# A nanobody against a PepSY domain-containing protein

The target is a PepSY domain-containing protein from unclassified Nitrososphaerota.

Target sequence: MQVPATVYHMQIGKSKAIAIALRFFEQQNSDVSLKDAIMKNNVWIVTISIGMMNPKTRQVRIDANSGEFLTMPNY

Starting nanobody, numbered sequentially along the chain: QVQLQESGGGLVQPGGSLRLSCAASGSISSNYTMGWYRQAPGKQREPVAISGSSGRTLYAEPVKGRFTISRDNAQNKVYLQMNSLKPEDTAVYYCWLLDLITLPSSWGQGTQVTVSS

Backbone model:
């Protein structure tokens, strides 16, 4: 049985998707922390908490194959 | 290990245009995201535009229809064409890069854009 080349190209795992999201929000904010990360339909949906006293929640969608943002992360 | 150099900022009247450029050099993988963010005095930095290696572009709502990001992958450059500039666009504009394989991120020193009469 041969495994196609696309199967050897592993999707971006949870920890990498989280790192991509954190790297982006850390450019703009202090006190950035992870709340949740789930994958649906080849998209990582990473939920981030920003701030200490009155935290705000942001979601970012990341393509699980390429690691690119699919929507502007801060909206 | 990635160095970013912005250029193209300046003073312009409302309604005017500017084109920002950013050149990336150093150890860059085959898969990276580049973009622009800005910081006005007394405000938090905010994203402006993102260009993925696939050609995907994303814009912050206040700049949609006025700003266009473009990318020259052969030279590892990104550009921001800013049209119909408003006083609210006054900020230091920073280029940034996130290497999607190795995950280091970088940003430049910034270039000032001032929109004023």
């Amino acid at each position: 049985m041969q495994v196609p080349a696309t199967v050897y190209h592993m999707q971006i795992g949870k920890s990498k998707a989280i790192a991509i999201a954190l790297r982006f929000f850390e450019q703009q904010n202090s006190d950035v922390s992870l709340k949740d990360a789930i994958m649906k339909n080849n998209v990582w949906i990473v939920t981030i908490s920003i701030g200490m006293m009155n935290p705000k929640t942001r979601q970012v969608r990341i393509d699980a194959n390429s690691g690119e943002f699919l929507t502007m992360p801060n909206y | 290990q990635v160095q970013l150099q912005e250029s193209g900022g300046g003073l312009v009247q409302p309604g005017g245009s500017l084109r920002l450029s950013c050149a990336a050099s150093g150890s860059i993988s085959s898969n990276y995201t580049m973009g622009w963010y800005r910081q006005a005095p007394g405000k938090q930095r905010e994203p402006v535009a993102i260009s993925g290696s696939s050609g995907r572009t994303l814009y912050a709502e206040p700049v949609k229809g006025r700003f266009t990001i473009s990318r020259d992958n052969a030279q590892n450059k990104v550009y921001l064409q800013m049209n119909s500039l408003k006083p609210e666009d006054t900020a230091v504009y920073y280029c940034w890069l996130l290497d999607l394989i190795t995950l280091p991120s970088s940003w430049g020193q910034g270039t000032q854009v001032t929109v004023s009469s």

All structures and binding effects here are computed estimates that only experiment could confirm.

## Gly52Arg and Tyr59Arg

With arginine in place of both Gly52 and Tyr59 of the binder, is binding tighter, looser or the same? Much looser, by prediction, so the starting design remains the reference for comparison.

Gly52, in the CDR2 loop, only grazes target Glu68, and neighboring Tyr59 only grazes target Met72. The variant cannot be placed reliably on the target, so there are no new contacts to explain the loss.

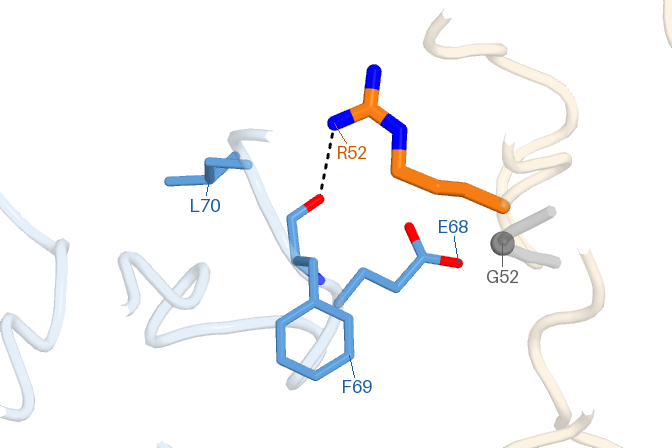
Arginine in place of Gly52 near target Glu68, Phe69 and Leu70, with the old side chain gray, the new one orange and target residues blue. Throughout, dashed lines are the polar contacts of just the one model drawn; the text follows the consensus of the predictions, so the two can differ.

## Leu58Thr and Ile101Asp

Do threonine in place of Leu58 and aspartate in place of Ile101 make a better binder? No, a far worse one is predicted.

Leu58 in CDR2 lies along target Phe69, Leu70, Thr71 and Met72, whereas the smaller, polar threonine reaches only Met72. In CDR3, Asp101 trades a backbone hydrogen bond to target Lys16 for a salt bridge. The lost nonpolar contact may outweigh that pairing of charges.

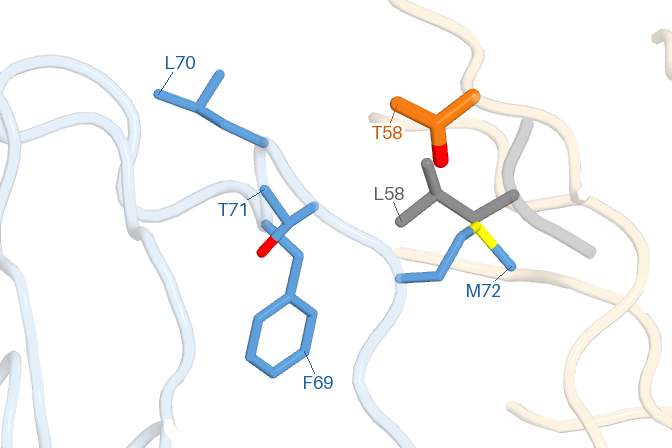
Threonine in place of Leu58, beside target Phe69, Leu70, Thr71 and Met72.

## Gly52Phe and Ser54Met

Is binding lost with phenylalanine in place of Gly52 and methionine in place of Ser54? Yes, predicted binding declines.

The new ring rests against target Glu68 and Phe69, but Met54 gives up serine's hydrogen bonds to Glu68, and the binder's unchanged Ser53 loses its own. Added bulk may be shifting CDR2 away from that glutamate.

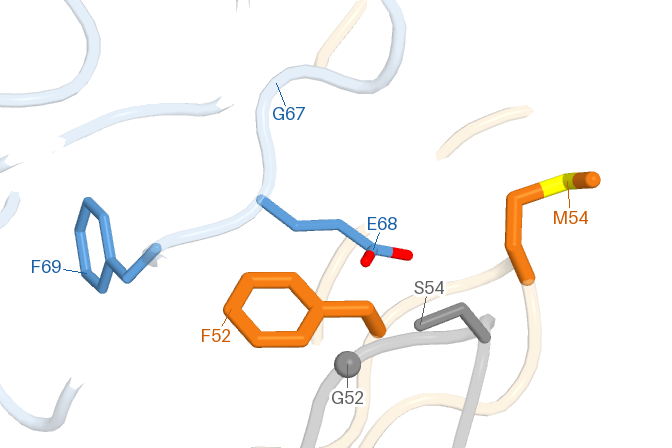
Methionine in place of Ser54 and phenylalanine in place of Gly52, near target Gly67, Glu68 and Phe69.

## Gly52Asp and Tyr59His

Can you tell me whether aspartate in place of Gly52 and histidine in place of Tyr59 improve affinity? They do not; predicted affinity drops sharply.

No dependable arrangement of the complex emerges. Aspartate could repel target Glu68, but the arginine variant fares badly too, so charge alone is an unlikely explanation. Losing either the flexible glycine or the tyrosine ring could account for both results.

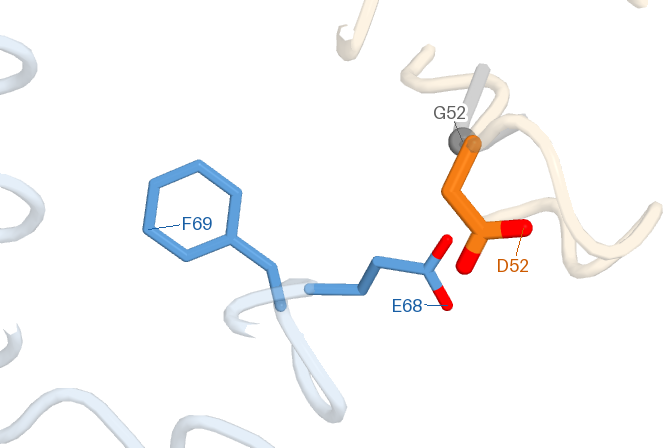
Aspartate in place of Gly52, near target Glu68 and Phe69.

## Ser54Asn and Ile101Glu

What do asparagine in place of Ser54 and glutamate in place of Ile101 do to affinity? They leave the predicted affinity about where it was, and the reference stands.

Asn54 touches target Glu68 without serine's hydrogen bonds, and Glu101 merely brushes target Lys16. Meanwhile the binder's Thr33 gains a hydrogen bond to Glu68, which may compensate. Neither Ser54 nor Ile101 seems indispensable.

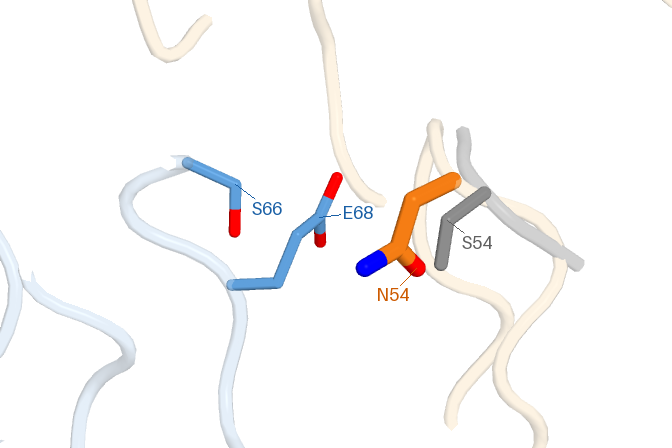
Asparagine in place of Ser54, near target Ser66 and Glu68.

## Thr33Val and Ile101Thr

Might valine in place of Thr33 and threonine in place of Ile101 make the binder weaker? Yes, it is predicted to be weaker.

Position 33, in CDR1, has no lasting target contact before or after, and Thr101 keeps the backbone hydrogen bond to target Lys16. The binder's Ile50 slips off target Pro73, but the contacts at the mutated positions do not explain the decline.

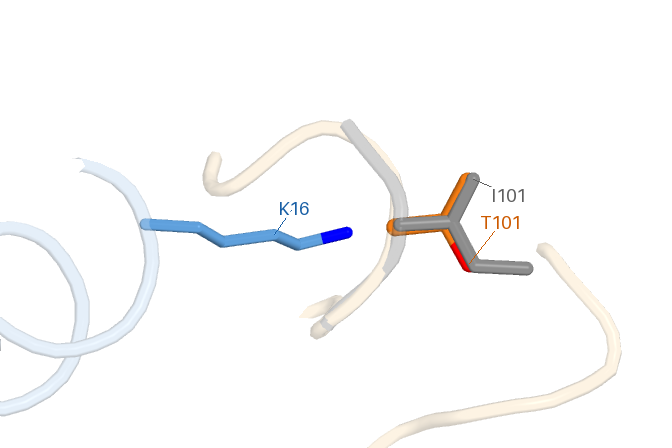
Threonine in place of Ile101, beside target Lys16.

## Arg56Asp and Thr102Pro

What is your verdict on aspartate in place of Arg56 and proline in place of Thr102: tighter, looser or the same? The prediction is far looser.

Arg56 in CDR2 leans on target Leu70, while Thr102 in CDR3 has no stable partner. The variant's position on the target is uncertain. Aspartate would bring negative charge near target Glu68, and proline could distort CDR3, but both explanations are conjecture.

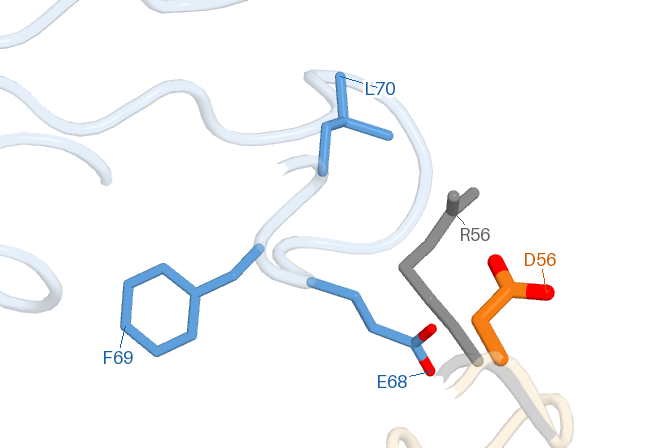
Aspartate in place of Arg56, near target Glu68, Phe69 and Leu70.

## Leu58Val and Leu100His

Is the binder better with valine in place of Leu58 and histidine in place of Leu100? No, it is predicted to be much worse.

The shorter Val58 no longer reaches target Phe69. Leu100 in CDR3 nestles against target Ile20 and Gly67, its backbone hydrogen-bonded to target Lys16; histidine offers just a hydrogen bond to the Gly67 backbone. Both positions surrender nonpolar contact, a plausible cause of the loss.

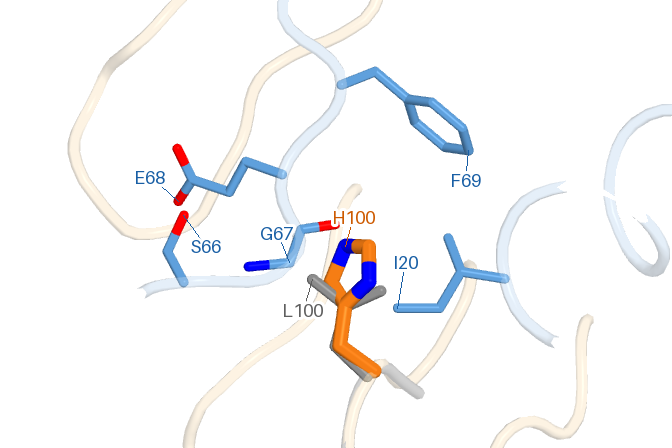
Histidine in place of Leu100, among target Ile20, Ser66, Gly67, Glu68 and Phe69.

## Leu58Thr and Leu98Lys

Does binding suffer with threonine in place of Leu58 and lysine in place of Leu98? Yes, it falls steeply in the prediction.

Leu98 in CDR3 sits against Ile20 and Arg23 of the target's helix, so lysine would put a positive charge beside a greasy side chain and another positive charge. The model settles on no trustworthy complex, however, and Thr58 has already appeared in a poor variant, so lysine cannot be singled out.

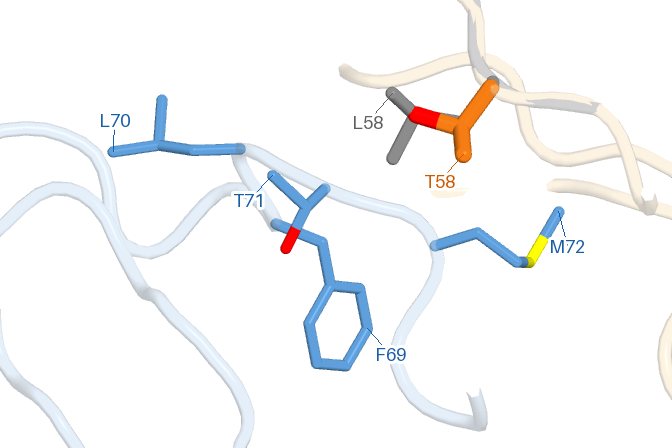
Threonine in place of Leu58 near target Phe69, Leu70, Thr71 and Met72, with the variant overlaid on the earlier design's pose.

## Arg56Lys and Leu100Asn

Would you say that lysine in place of Arg56 and asparagine in place of Leu100 improve affinity? No, computed affinity drops a long way.

Lys56 preserves both the positive charge and the contact with target Leu70. Asn100 only skims target Lys16, Ile20 and the loop from Ser66 to Glu68. As with histidine, a polar side chain seems a poor substitute for leucine here, though the lysine may contribute.

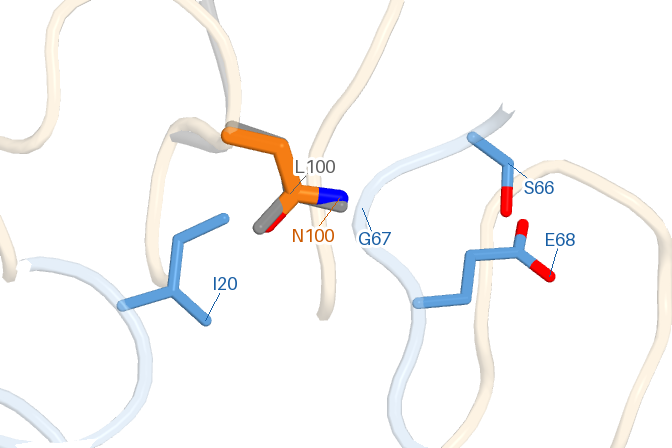
Asparagine in place of Leu100, near target Ile20, Ser66, Gly67 and Glu68.

## Ser53Asp and Ile101Pro

What happens to affinity with aspartate in place of Ser53 and proline in place of Ile101? The pair is predicted to reduce it.

Asp53 keeps the backbone hydrogen bond to target Glu68 but loses the one from serine's hydroxyl, and it sets acid beside acid. Pro101 stiffens the backbone and no longer hydrogen-bonds to target Lys16. Either change could be costly.

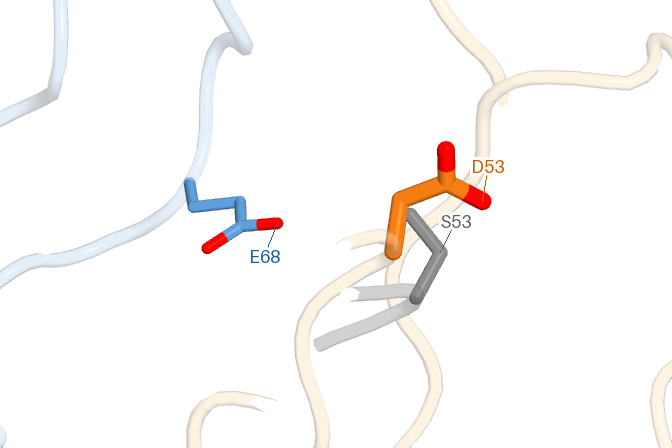
Aspartate in place of Ser53, beside target Glu68.

## Gly52Tyr and Ser54Glu

Do tyrosine in place of Gly52 and glutamate in place of Ser54 weaken the binder? Yes, the model expects a weaker binder.

Tyr52 meets target Glu68 and hydrogen-bonds to the backbone of target Phe69. But Glu54 replaces serine's hydrogen bonds with a like charge close to Glu68, and the binder's Ser53 lets go as well. The phenylalanine variant also dislodges Ser53, suggesting that a ring at position 52 gains contacts at its neighbor's expense.

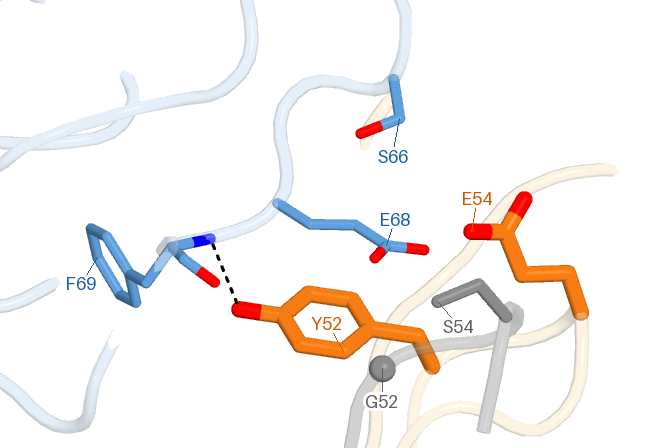
Glutamate in place of Ser54 and tyrosine in place of Gly52, near target Ser66, Glu68 and Phe69.

## Asn31Arg and Arg56Gln

Tighter, looser or the same: how is binding with arginine in place of Asn31 and glutamine in place of Arg56? Looser, according to the prediction.

In CDR1, Arg31 loses asparagine's faint touch on target Ser66. The uncharged Gln56 exchanges contact with target Leu70 for a hydrogen bond to the backbone of target Phe69. Farther away, the binder's Leu98 and Leu100 both leave target Ile20, which may contribute to the decline.

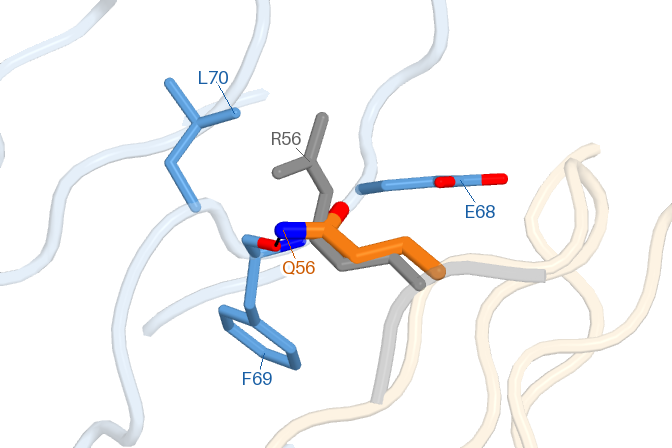
Glutamine in place of Arg56, near target Glu68, Phe69 and Leu70.

## Leu58Phe and Leu103Ser

Do phenylalanine in place of Leu58 and serine in place of Leu103 give a better binder? No, the computed binder is far worse.

Leu103 in CDR3 rests against target Lys16, with a backbone hydrogen bond to target Arg23. Serine removes nonpolar bulk there, while a rigid ring may fit poorly along the target loop that Leu58 follows. Without a credible model of the complex, neither idea can be checked.

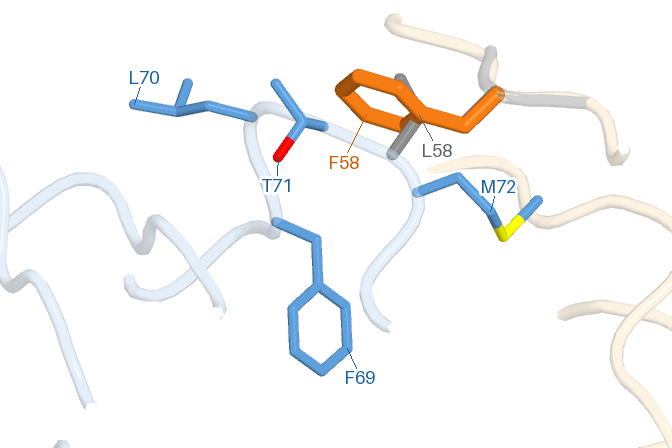
Phenylalanine in place of Leu58 near target Phe69, Leu70, Thr71 and Met72, with the variant overlaid on the earlier design's pose.

## Ser53Ala and Leu58Pro

Is binding lost with alanine in place of Ser53 and proline in place of Leu58? Yes, predicted binding weakens.

Lacking a hydroxyl, Ala53 holds target Glu68 through its backbone alone. Pro58 retains target Thr71 and Met72 but misses Phe69 and Leu70. Leucine's size and shape appear well matched to this stretch, although position 58 never changes on its own.

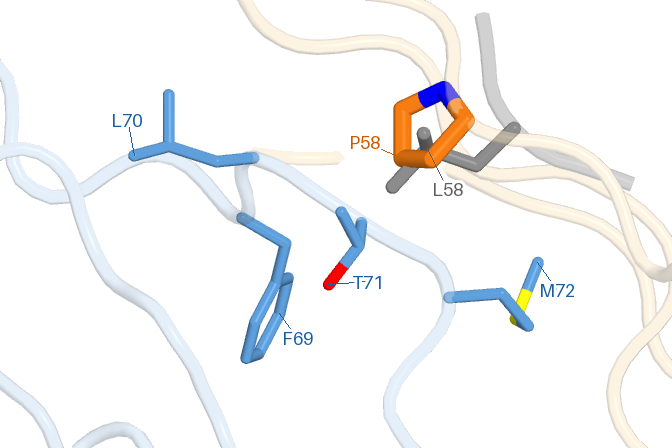
Proline in place of Leu58, beside target Phe69, Leu70, Thr71 and Met72.

## Ser30Asn and Leu98Phe

Can you tell me whether asparagine in place of Ser30 and phenylalanine in place of Leu98 improve affinity? They do; predicted affinity improves greatly, and this variant becomes the reference.

Position 30, in CDR1, makes no steady contact in either form. Position 98 switches from target Ile20 and Arg23 to the rings of target Phe24 and Phe69. Nearby, the binder's Trp96 gains target Pro73, and its framework Tyr37 meets target Tyr75 and hydrogen-bonds to the Pro73 backbone. Some contacts go, including the side-chain hydrogen bond from the binder's Ser53 to target Glu68. The aromatic cluster is the likely source of the gain, though no variant separates the two mutations.

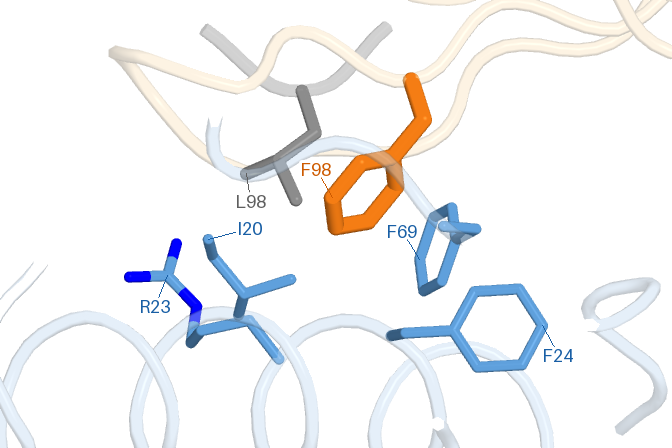
Phenylalanine in place of Leu98, among target Ile20, Arg23, Phe24 and Phe69.

## Thr102Glu and Pro104Asp

What do glutamate in place of Thr102 and aspartate in place of Pro104 do to the reference's affinity? They raise it, by prediction, and both are kept.

These CDR3 contacts stay light: position 102 still brushes target Arg23, and position 104 now brushes Arg23 as well as target Gln27. Neither forms a salt bridge, but negative charge near the arginine may help from a distance. The binder also regains Ser53's hydrogen bond to target Glu68 and Leu103's backbone hydrogen bond to Arg23.

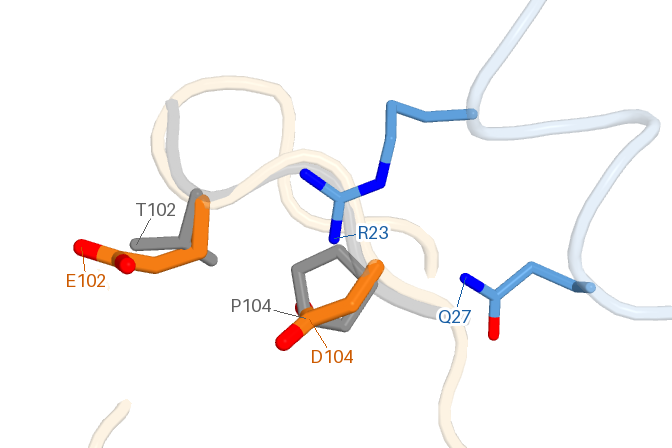
Aspartate in place of Pro104 and glutamate in place of Thr102, near target Arg23 and Gln27.

## What the target asks of a binder

The best design carries Asn30, Phe98, Glu102 and Asp104. It is predicted to bind far better than the starting nanobody, with a confidently modelled interface.

Final sequence: QVQLQESGGGLVQPGGSLRLSCAASGSISNNYTMGWYRQAPGKQREPVAISGSSGRTLYAEPVKGRFTISRDNAQNKVYLQMNSLKPEDTAVYYCWLFDLIELDSSWGQGTQVTVSS

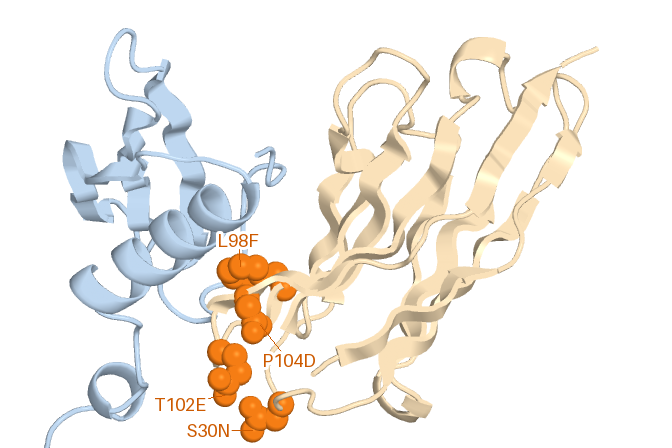
The final complex, with the target pale blue, the binder pale orange and side chains that differ from the start as orange spheres.

Because every trial pairs mutations, preferences at single positions are inferences. The predictions favor an aromatic core, with the binder's Trp96 and Phe98 against target Phe24 and Phe69, and its Tyr37 and Trp107 against target Tyr75. Around that core they favor leucines: binder Leu58 along target Leu70 to Met72, Leu100 by target Gly67 and Glu68, and Leu103 on the helix at target Ala19, Ile20 and Arg23.

At the polar edges, the predictions favor small hydrogen-bond donors at binder positions 53 and 54 for target Glu68, and arginine at 56, which in the final model forms salt bridges with target Asp63 and Glu68. Acidic side chains at binder positions 102 and 104 appear to suit target Arg23.

The changes to avoid, on these predictions, are replacing the binder's Gly52, shrinking Leu58, making positions 98, 100 or 103 polar, and adding acids to CDR2 near target Glu68.